Scientist: The target is a DUF2187 domain-containing protein from Bacillus: MQAKIGETIVFERDGMEITGIVIKKYERSILIEIVTVMGGDFPYDRTVVNHKKYRLCIDKNKWETFYV

The starting nanobody, numbered sequentially along its chain, is: QVQLVESGGGLVQAGDSLRLSCAASGRTFGEGPMGWFRQALGKEREFVAVISWSAIFTYYTDSVKGRFTISRDNAKNTVYLQMNSLKPEDTAVYYCARRAPGKAGYFYSESAYAYWGQGTQVTVSS

Backbone model:
Amino acid sequence: MQAKIGETIVFERDGMEITGIVIKKYERSILIEIVTVMGGDFPYDRTVVNHKKYRLCIDKNKWETFYV
Amino acid sequence: QVQLVESGGGLVQAGDSLRLSCAASGRTFGEGPMGWFRQALGKEREFVAVISWSAIFTYYTDSVKGRFTISRDNAKNTVYLQMNSLKPEDTAVYYCARRAPGKAGYFYSESAYAYWGQGTQVTVSS
Repeated sequence: MQAKIGETIVFERDGMEITGIVIKKYERSILIEIVTVMGGDFPYDRTVVNHKKYRLCIDKNKWETFYV
Repeated sequence: QVQLVESGGGLVQAGDSLRLSCAASGRTFGEGPMGWFRQALGKEREFVAVISWSAIFTYYTDSVKGRFTISRDNAKNTVYLQMNSLKPEDTAVYYCARRAPGKAGYFYSESAYAYWGQGTQVTVSS
């Protein structure tokens, strides 16, 4: 399923793992607000991601494991 | 250049509430997440809460969930931390911080934040 507005997604780009919040949906993509960047320097606060290129972040249990 | 100024700290009794404010002065550098960290005497600074620019995403450290609420007013370039049911363990200097593009790190890590305020003291007596 496609991500909904308010959901958190993760995708990879140029060797970086990037997590963001969906703020708008388009037919083939989403606009996200960036929260976390790992593995590099991503010079934007927002970006567009094709629906085929991201996955939903798993619920709080995965976030807790990931953060701790 | 961005300057962050915290206010609203003070001395209160356990069970009281306080509201901290963090005002950005000067021009905002990007439109990104803002967070609160705190440092108790003799301890490392720790993550408290974060809010995304759109306010859609918020996250809290476990010890404050249900008691603290982060919010923001983007028209005023201000972030707030409403602290309810305060405990002596909440005693610390509270810092606000601003993520900027190009910073790597998770939102709970200090390394993700480019700009920091001077801090405001919160002291909770029993």

Colleague: All the structures and binding outcomes here are computational estimates, and none has been measured.

Scientist: Give me a verdict on W53G, S54H and F57Q in the binder's CDR2: tighter, looser or the same binding?

Colleague: About the same, as predicted. Positions 53 and 54 still hydrogen-bond to target Glu33, and His54 adds packing against target Ile23. Gln57 trades the ring's contact with target Val35 for hydrogen bonds to target Thr8, Trp63 and the Gly6 backbone. Binder Phe107 also leaves Val35, so gains and losses may cancel. The starting design remains the parent sequence.

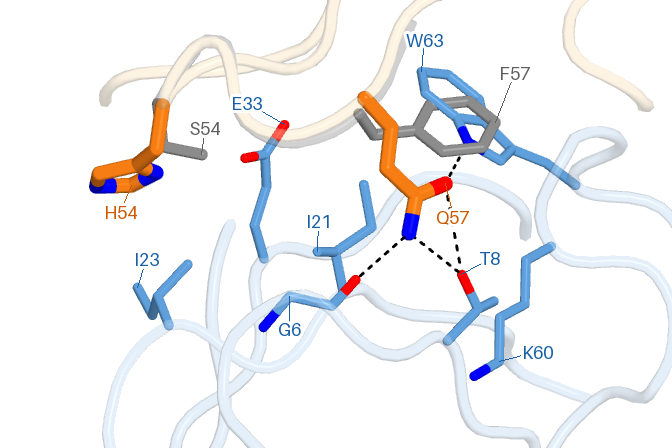
F57Q and S54H near target Thr8, Ile23, Glu33 and Trp63, with old side chains gray, new ones orange and target residues blue. Throughout, dashed lines are the polar contacts of just the one model drawn; a bond that most other predictions lack is treated as absent in the text.

Scientist: Should I expect P33L in CDR1 and F107P in CDR3 to leave binding intact, or change it?

Colleague: Expect a large change for the better. Binder Leu33 only grazes the target, as proline does, and Pro107 keeps the contacts with target Val35 and Trp63. Elsewhere, binder Tyr106 loses target Phe66, but new hydrogen bonds reach the target's backbone, from binder Arg99 to Ile34 and Val35, and from binder Gly102 to Tyr44. The edits may seat CDR3 better. Both enter the parent sequence.

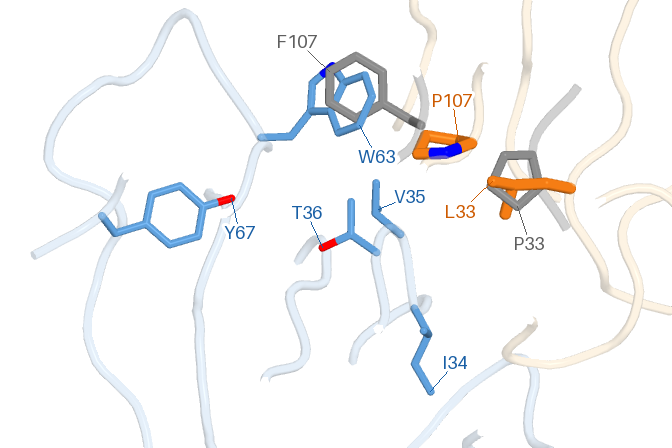
F107P and P33L beside target Ile34, Val35 and Trp63.

Scientist: If a variant with S52N, P107F and A112V were built, would it beat the parent sequence?

Colleague: Probably not; it is predicted to fall far short. In the parent sequence, Ser52 hydrogen-bonds to target Glu33, Pro107 rests on target Val35 and Trp63, and Ala112 has no lasting contact. The variant cannot be placed reliably on the target, so the cause is unclear.

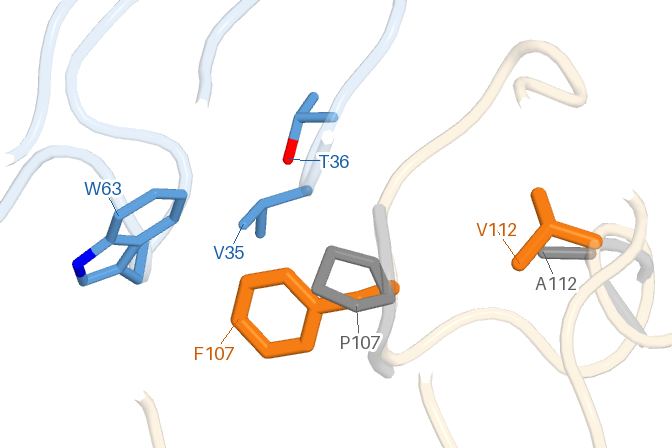
P107F and A112V, shown with target Val35, Thr36 and Trp63.

Scientist: What's the verdict on I56L with A112V?

Colleague: Favourable: predicted binding improves, and both edits carry forward. Leu56 in CDR2 keeps target Ile23 but leaves Ile21, while position 112 in CDR3 still has no stable contact. The benefit may be indirect, since binder Glu31 and Trp53 now lie against target Arg46, and binder Arg98 forms a salt bridge with target Asp45.

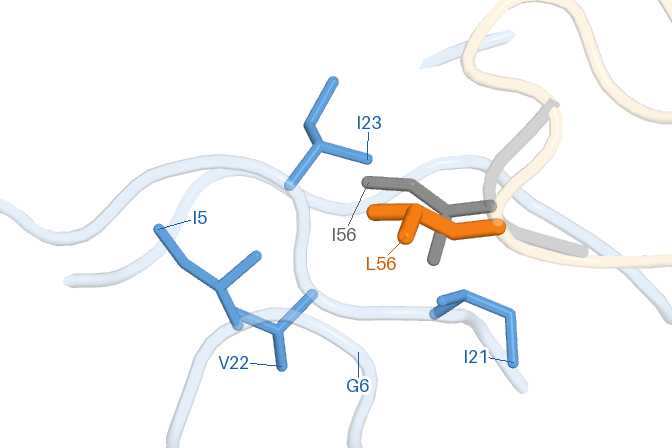
I56L near target Ile21 and Ile23.

Scientist: With E31Q and Y59L, is binding tightened or loosened?

Colleague: Seemingly neither in the predictions, so the parent sequence stays. Binder Gln31 replaces the salt bridge to target Arg46 with a hydrogen bond and adds a backbone hydrogen bond to target Asp45, suggesting that a neutral polar group can serve here. Binder Leu59 keeps target Trp63 and exchanges Glu64 for Tyr67.

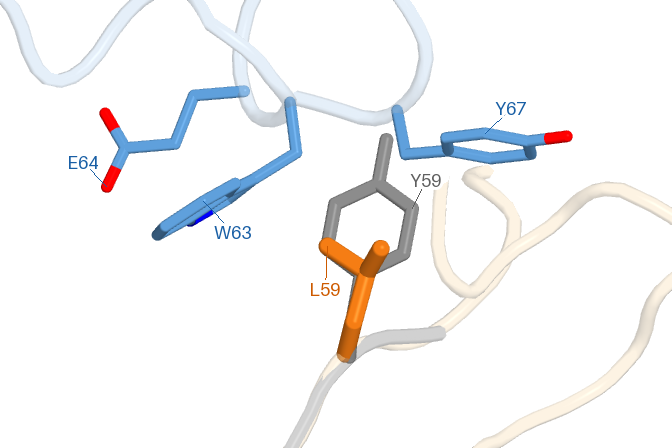
Y59L with target Trp63, Glu64 and Tyr67.

Scientist: Up, down or flat: binding after F57I and P101I?

Colleague: Sharply down, as modelled. Binder Ile57 keeps the ring's hydrophobic partners, and Ile101 adds target Pro43 to Tyr44 and Asp45. However, binder Gly102 loses its backbone bond to Tyr44, binder Arg99 its salt bridge to Asp45, and binder Leu56 its packing with target Ile23. The branched replacements may displace their neighbours.

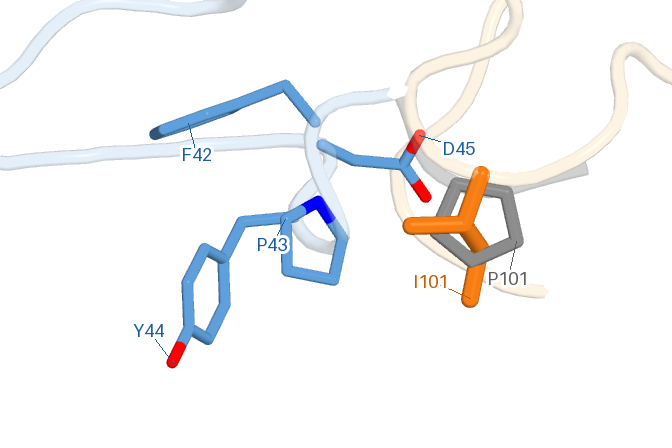
P101I beside target Pro43, Tyr44 and Asp45.

Scientist: Your verdict on E31D with G102N: tighter, looser or the same?

Colleague: Much looser, by prediction. Binder Asp31 retains the salt bridge to target Arg46, but Asn102 loses glycine's backbone bonds to target Phe42 and Tyr44. Binder Arg99 also releases the target's backbone, and binder Lys103 its salt bridge to target Asp41. Glycine may allow a loop shape that asparagine disfavours.

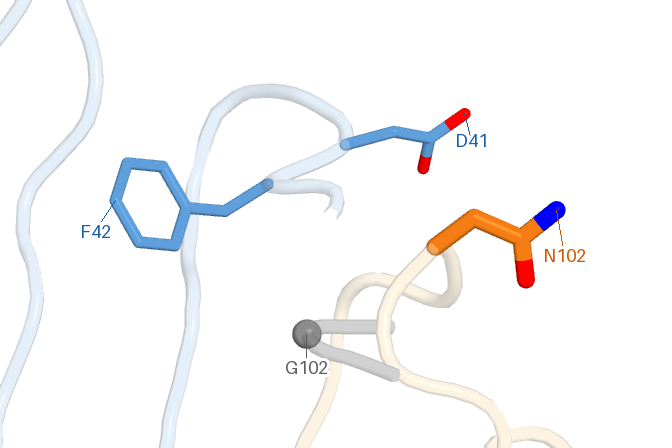
G102N near target Asp41 and Phe42, with the old binder laid onto the new pose.

Scientist: Would T58L and K103T leave binding intact, or change it?

Colleague: The computed change is for the worse. Binder position 58 has no lasting contact either way. Thr103 cannot replace lysine's salt bridge to target Asp41, and binder Arg99 loses its own to target Asp45. Poorer charge pairing with this acidic loop is a plausible cause.

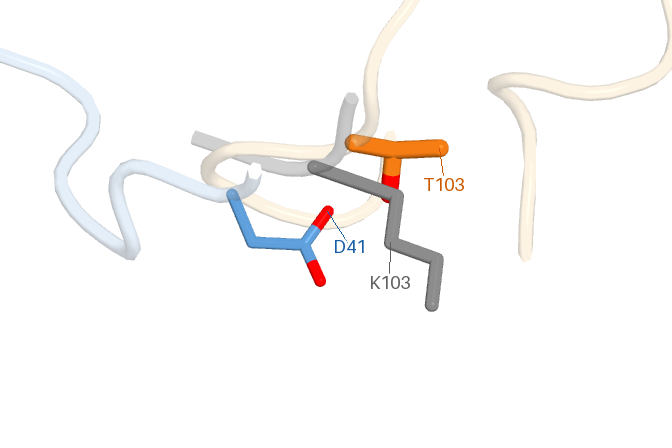
K103T beside target Asp41.

Scientist: Would a variant carrying Y59M and Y108L outdo the parent sequence?

Colleague: Probably not; its expected binding is weaker. Binder Met59 keeps target Trp63 but loses tyrosine's packing with Glu64. Binder Leu108 gains target Tyr67 where tyrosine has no regular partner, and binder Lys65 gains a salt bridge to Glu64. These mixed changes don't clearly explain the decline.

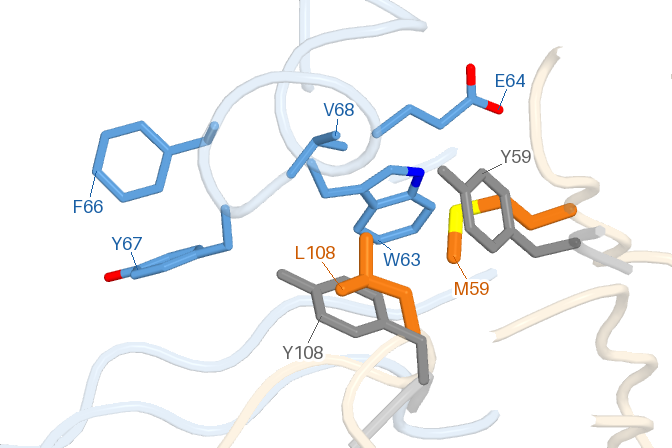
Y108L and Y59M with target Trp63, Glu64 and Tyr67.

Scientist: What's the verdict on P101R and K103R?

Colleague: Unfavourable, with weaker predicted binding. Binder Arg101 gains a salt bridge to target Asp45, but binder Arg99 loses its own, and Arg103 fails to keep lysine's to target Asp41. Binder Trp53 also leaves target Arg46. Where a positive charge sits seems to matter more than how much there is.

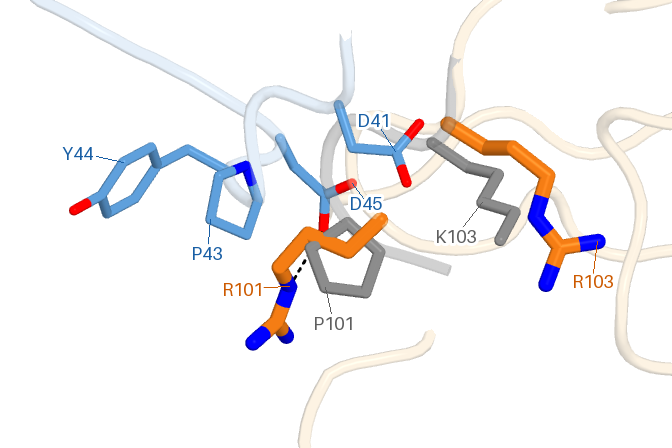
P101R and K103R near target Asp41 and Asp45.

Scientist: Do Y59M and P101Q tighten or loosen binding?

Colleague: They loosen it, by the look of the model. Binder Met59 lacks tyrosine's contacts with target Trp63 and Glu64, while Gln101 packs much as proline does. Binder Glu31 leaves target Arg46 and approaches target Asp45, where like charges may repel, and binder Arg99 loses its salt bridge to that aspartate.

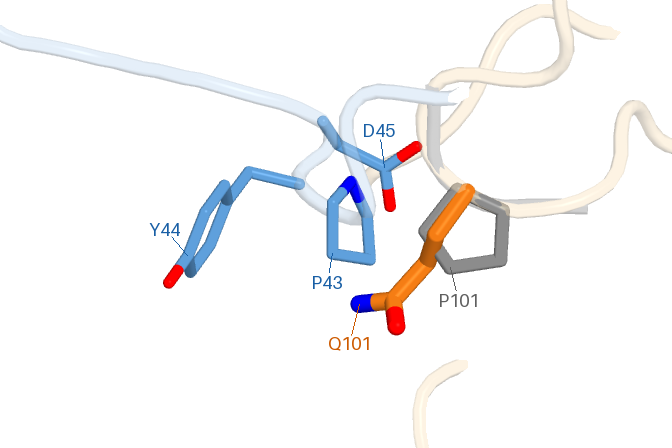
P101Q beside target Tyr44 and Asp45.

Scientist: Is binding up, down or flat after L33I and W53L?

Colleague: Down, in the predictions. Binder position 33 still only brushes target Ile34 and Val35. Leu53 keeps the backbone bond to target Glu33 but lacks tryptophan's packing with target Arg46. Salt bridges from binder Glu31 to Arg46 and binder Arg98 to target Asp45 also disappear, which may contribute.

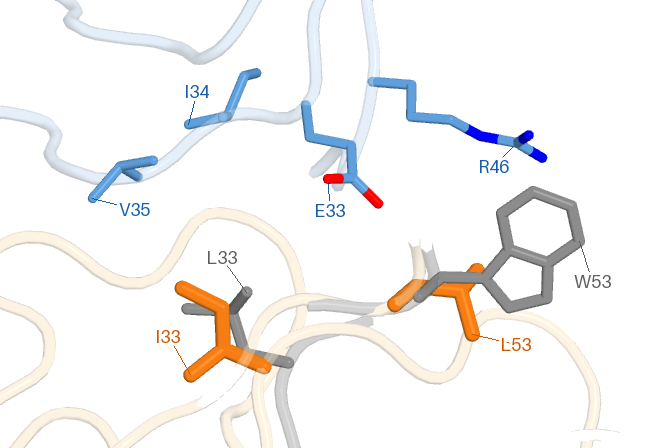
W53L and L33I with target Glu33, Ile34, Val35 and Arg46.

Scientist: Tighter, looser or the same with L33P, L56I and P107F?

Colleague: Far looser, as computed. These edits restore starting residues. Binder Ile56 adds target Ile21, Phe107 adds target Trp63, and Pro33 merely skims the target. Meanwhile, binder Trp53 loses target Arg46 and binder Arg99 its salt bridge to target Asp45. Extra local packing apparently doesn't ensure a better overall fit.

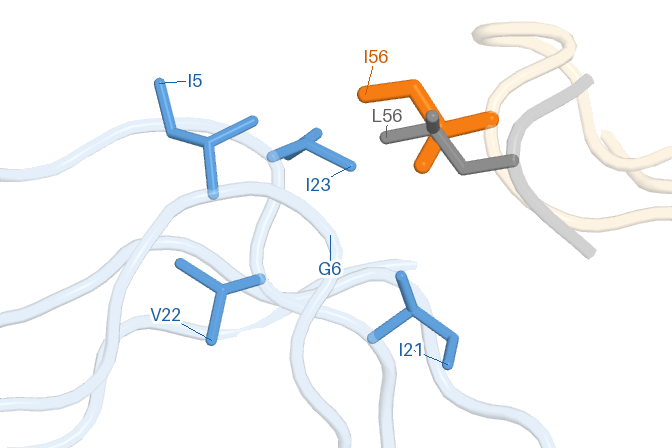
L56I beside target Ile21 and Ile23.

Scientist: Should I expect G32L and L33T in CDR1 to change binding?

Colleague: Yes, the prediction is much worse. Leu32 presses against target Asp45, which glycine only grazes, and Thr33 loses leucine's faint contacts. Binder Glu31 and Trp53 stop packing with target Arg46, and binder Arg98 loses its salt bridge to Asp45. Bulk at position 32 may crowd this region.

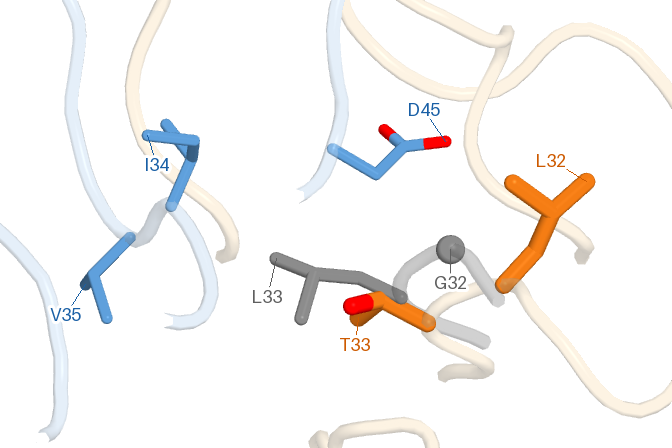
G32L and L33T near target Ile34, Val35 and Asp45.

Scientist: Suppose F29L, W53F and P101G were combined. Would that beat the parent sequence?

Colleague: Most likely, yes: modelled binding improves, and all three edits carry forward. Binder Gly101 swaps proline's packing with target Tyr44 and Asp45 for a backbone hydrogen bond to Asp45. Phe53 keeps its bond to target Glu33 but leaves Arg46, and binder position 29 stays out of regular contact. Binder Arg98 and Arg99 lose their salt bridges to Asp45, while Arg99 settles against target Ile34. Glycine may let CDR3 fit more closely, though its effect isn't isolated.

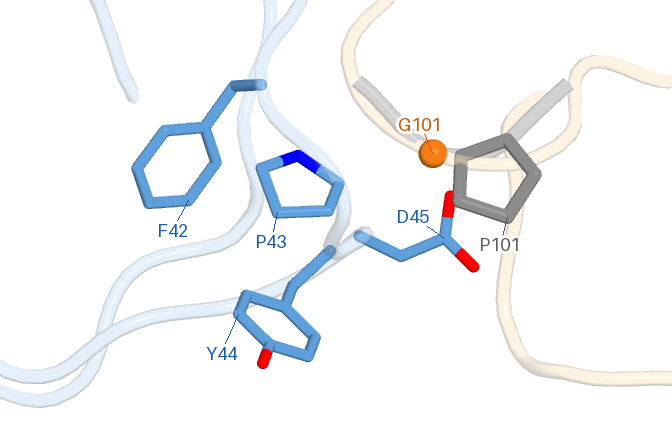
P101G with target Pro43, Tyr44 and Asp45.

Scientist: What's the verdict on G30I with S52A?

Colleague: Unfavourable; computed binding weakens. Binder Ala52 still touches target Glu33 but lacks serine's hydroxyl for hydrogen bonding. Ile30 loses glycine's slight contact with target Asp45, and binder Gly32 loses its backbone bond there. Either missing hydrogen bond could matter.

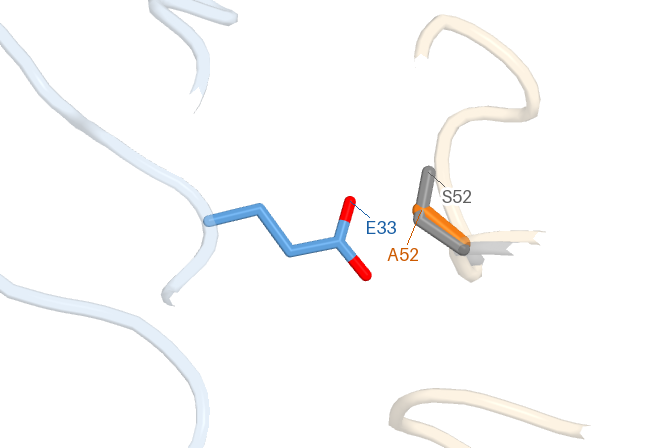
S52A beside target Glu33.

Scientist: With G32D and F57N, is binding tightened or loosened?

Colleague: Greatly loosened, the predictions suggest, with no dependable bound structure to inspect. In the parent sequence, Gly32 bonds to target Asp45, and Phe57 covers target Ile21, Val35 and Trp63. Aspartate could repel Asp45, and small, polar asparagine may suit that hydrophobic patch poorly.

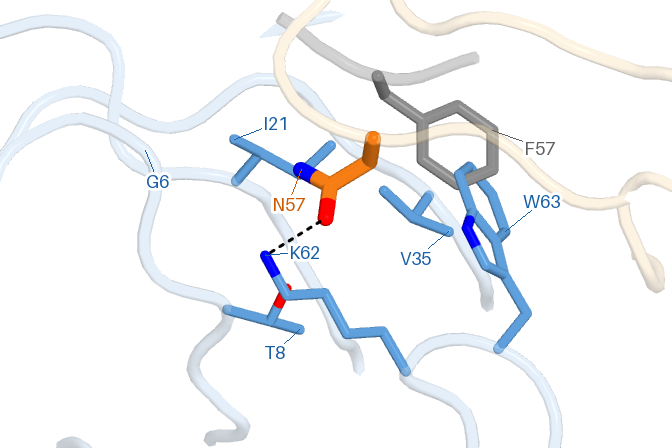
F57N with target Ile21, Val35 and Trp63.

Scientist: Up, down or flat after L33I, L56I and R99T?

Colleague: Far down, by prediction, and the variant's placement is uncertain. In the parent sequence, Leu33 hardly meets the target, Leu56 lies on target Ile21 and Ile23, and Arg99 bonds to the backbone of target Ile34 and Val35. Threonine is probably too short for that job, although both other edits also appear in variants that fare worse.

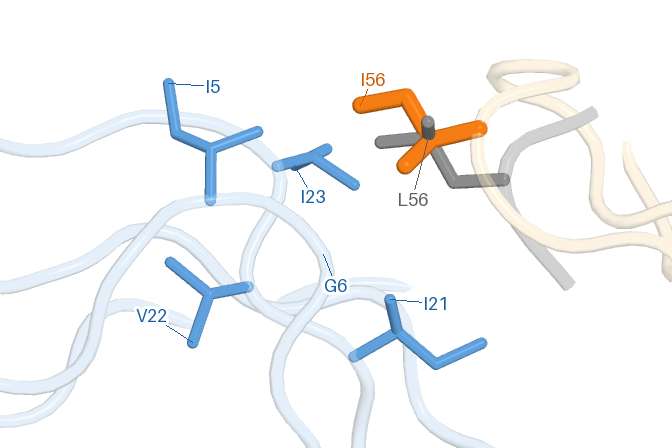
L56I near target Ile21, Val22 and Ile23.

Scientist: Give me a verdict on G101S and G105S: tighter, looser or the same?

Colleague: Much looser, as modelled. Binder Ser101 still hydrogen-bonds to target Asp45, but Ser105 loses glycine's backbone pairing with target Val37. Backbone bonds from binder Gly102 to target Tyr44 and binder Ala104 to target Asp41 also go. Even small side chains may distort this stretch of CDR3.

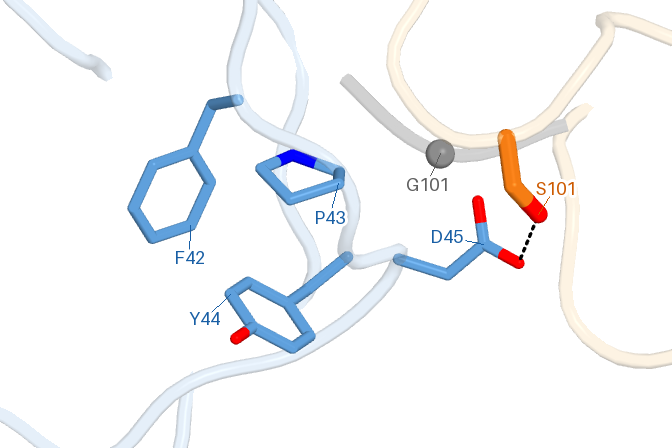
G101S beside target Tyr44 and Asp45.

Scientist: Which design is best overall?

Colleague: The one carrying F29L, P33L, W53F, I56L, P101G, F107P and A112V, predicted to bind far better than the start: QVQLVESGGGLVQAGDSLRLSCAASGRTLGEGLMGWFRQALGKEREFVAVISFSALFTYYTDSVKGRFTISRDNAKNTVYLQMNSLKPEDTAVYYCARRAGGKAGYPYSESVYAYWGQGTQVTVSS

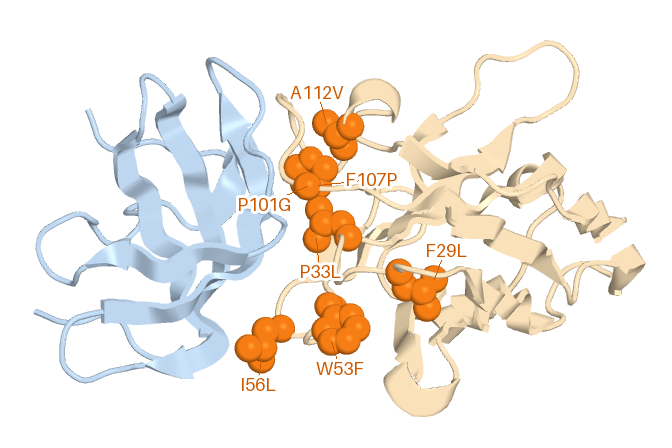
The final complex, with the target pale blue, the binder pale orange and side chains that differ from the start as orange spheres.

Scientist: So what does this target want from a binder?

Colleague: The predictions favour a CDR3 that hydrogen-bonds to the target's backbone. That means a long arginine at binder position 99 to reach target Ile34 and Val35, and glycines at 102 and 105 to pair with target Phe42, Tyr44 and Val37. Around the target's charged residues, they favour binder Gly32 and Gly101 at Asp45, binder Lys103 at Asp41, hydrogen-bond donors such as binder Ser52 and Ser54 at Glu33, and binder Glu31 or Gln31 at Arg46.

Hydrophobic packing complements those bonds. Binder Leu56, Phe57, Tyr59 and Pro107 cover target Ile21, Ile23, Val35 and Trp63, while binder Tyr106 reaches target Thr36 and Met38. Binder Leu33 with Pro107 is favoured too, perhaps for loop shape.

Because the edits come in groups, individual preferences are inferences. Still, the predictions argue against replacing the binder's interface glycines, shortening Arg99, removing the Ser52 hydroxyl or restoring Phe107, and against adding bulk or charge at the expense of existing hydrogen bonds and salt bridges.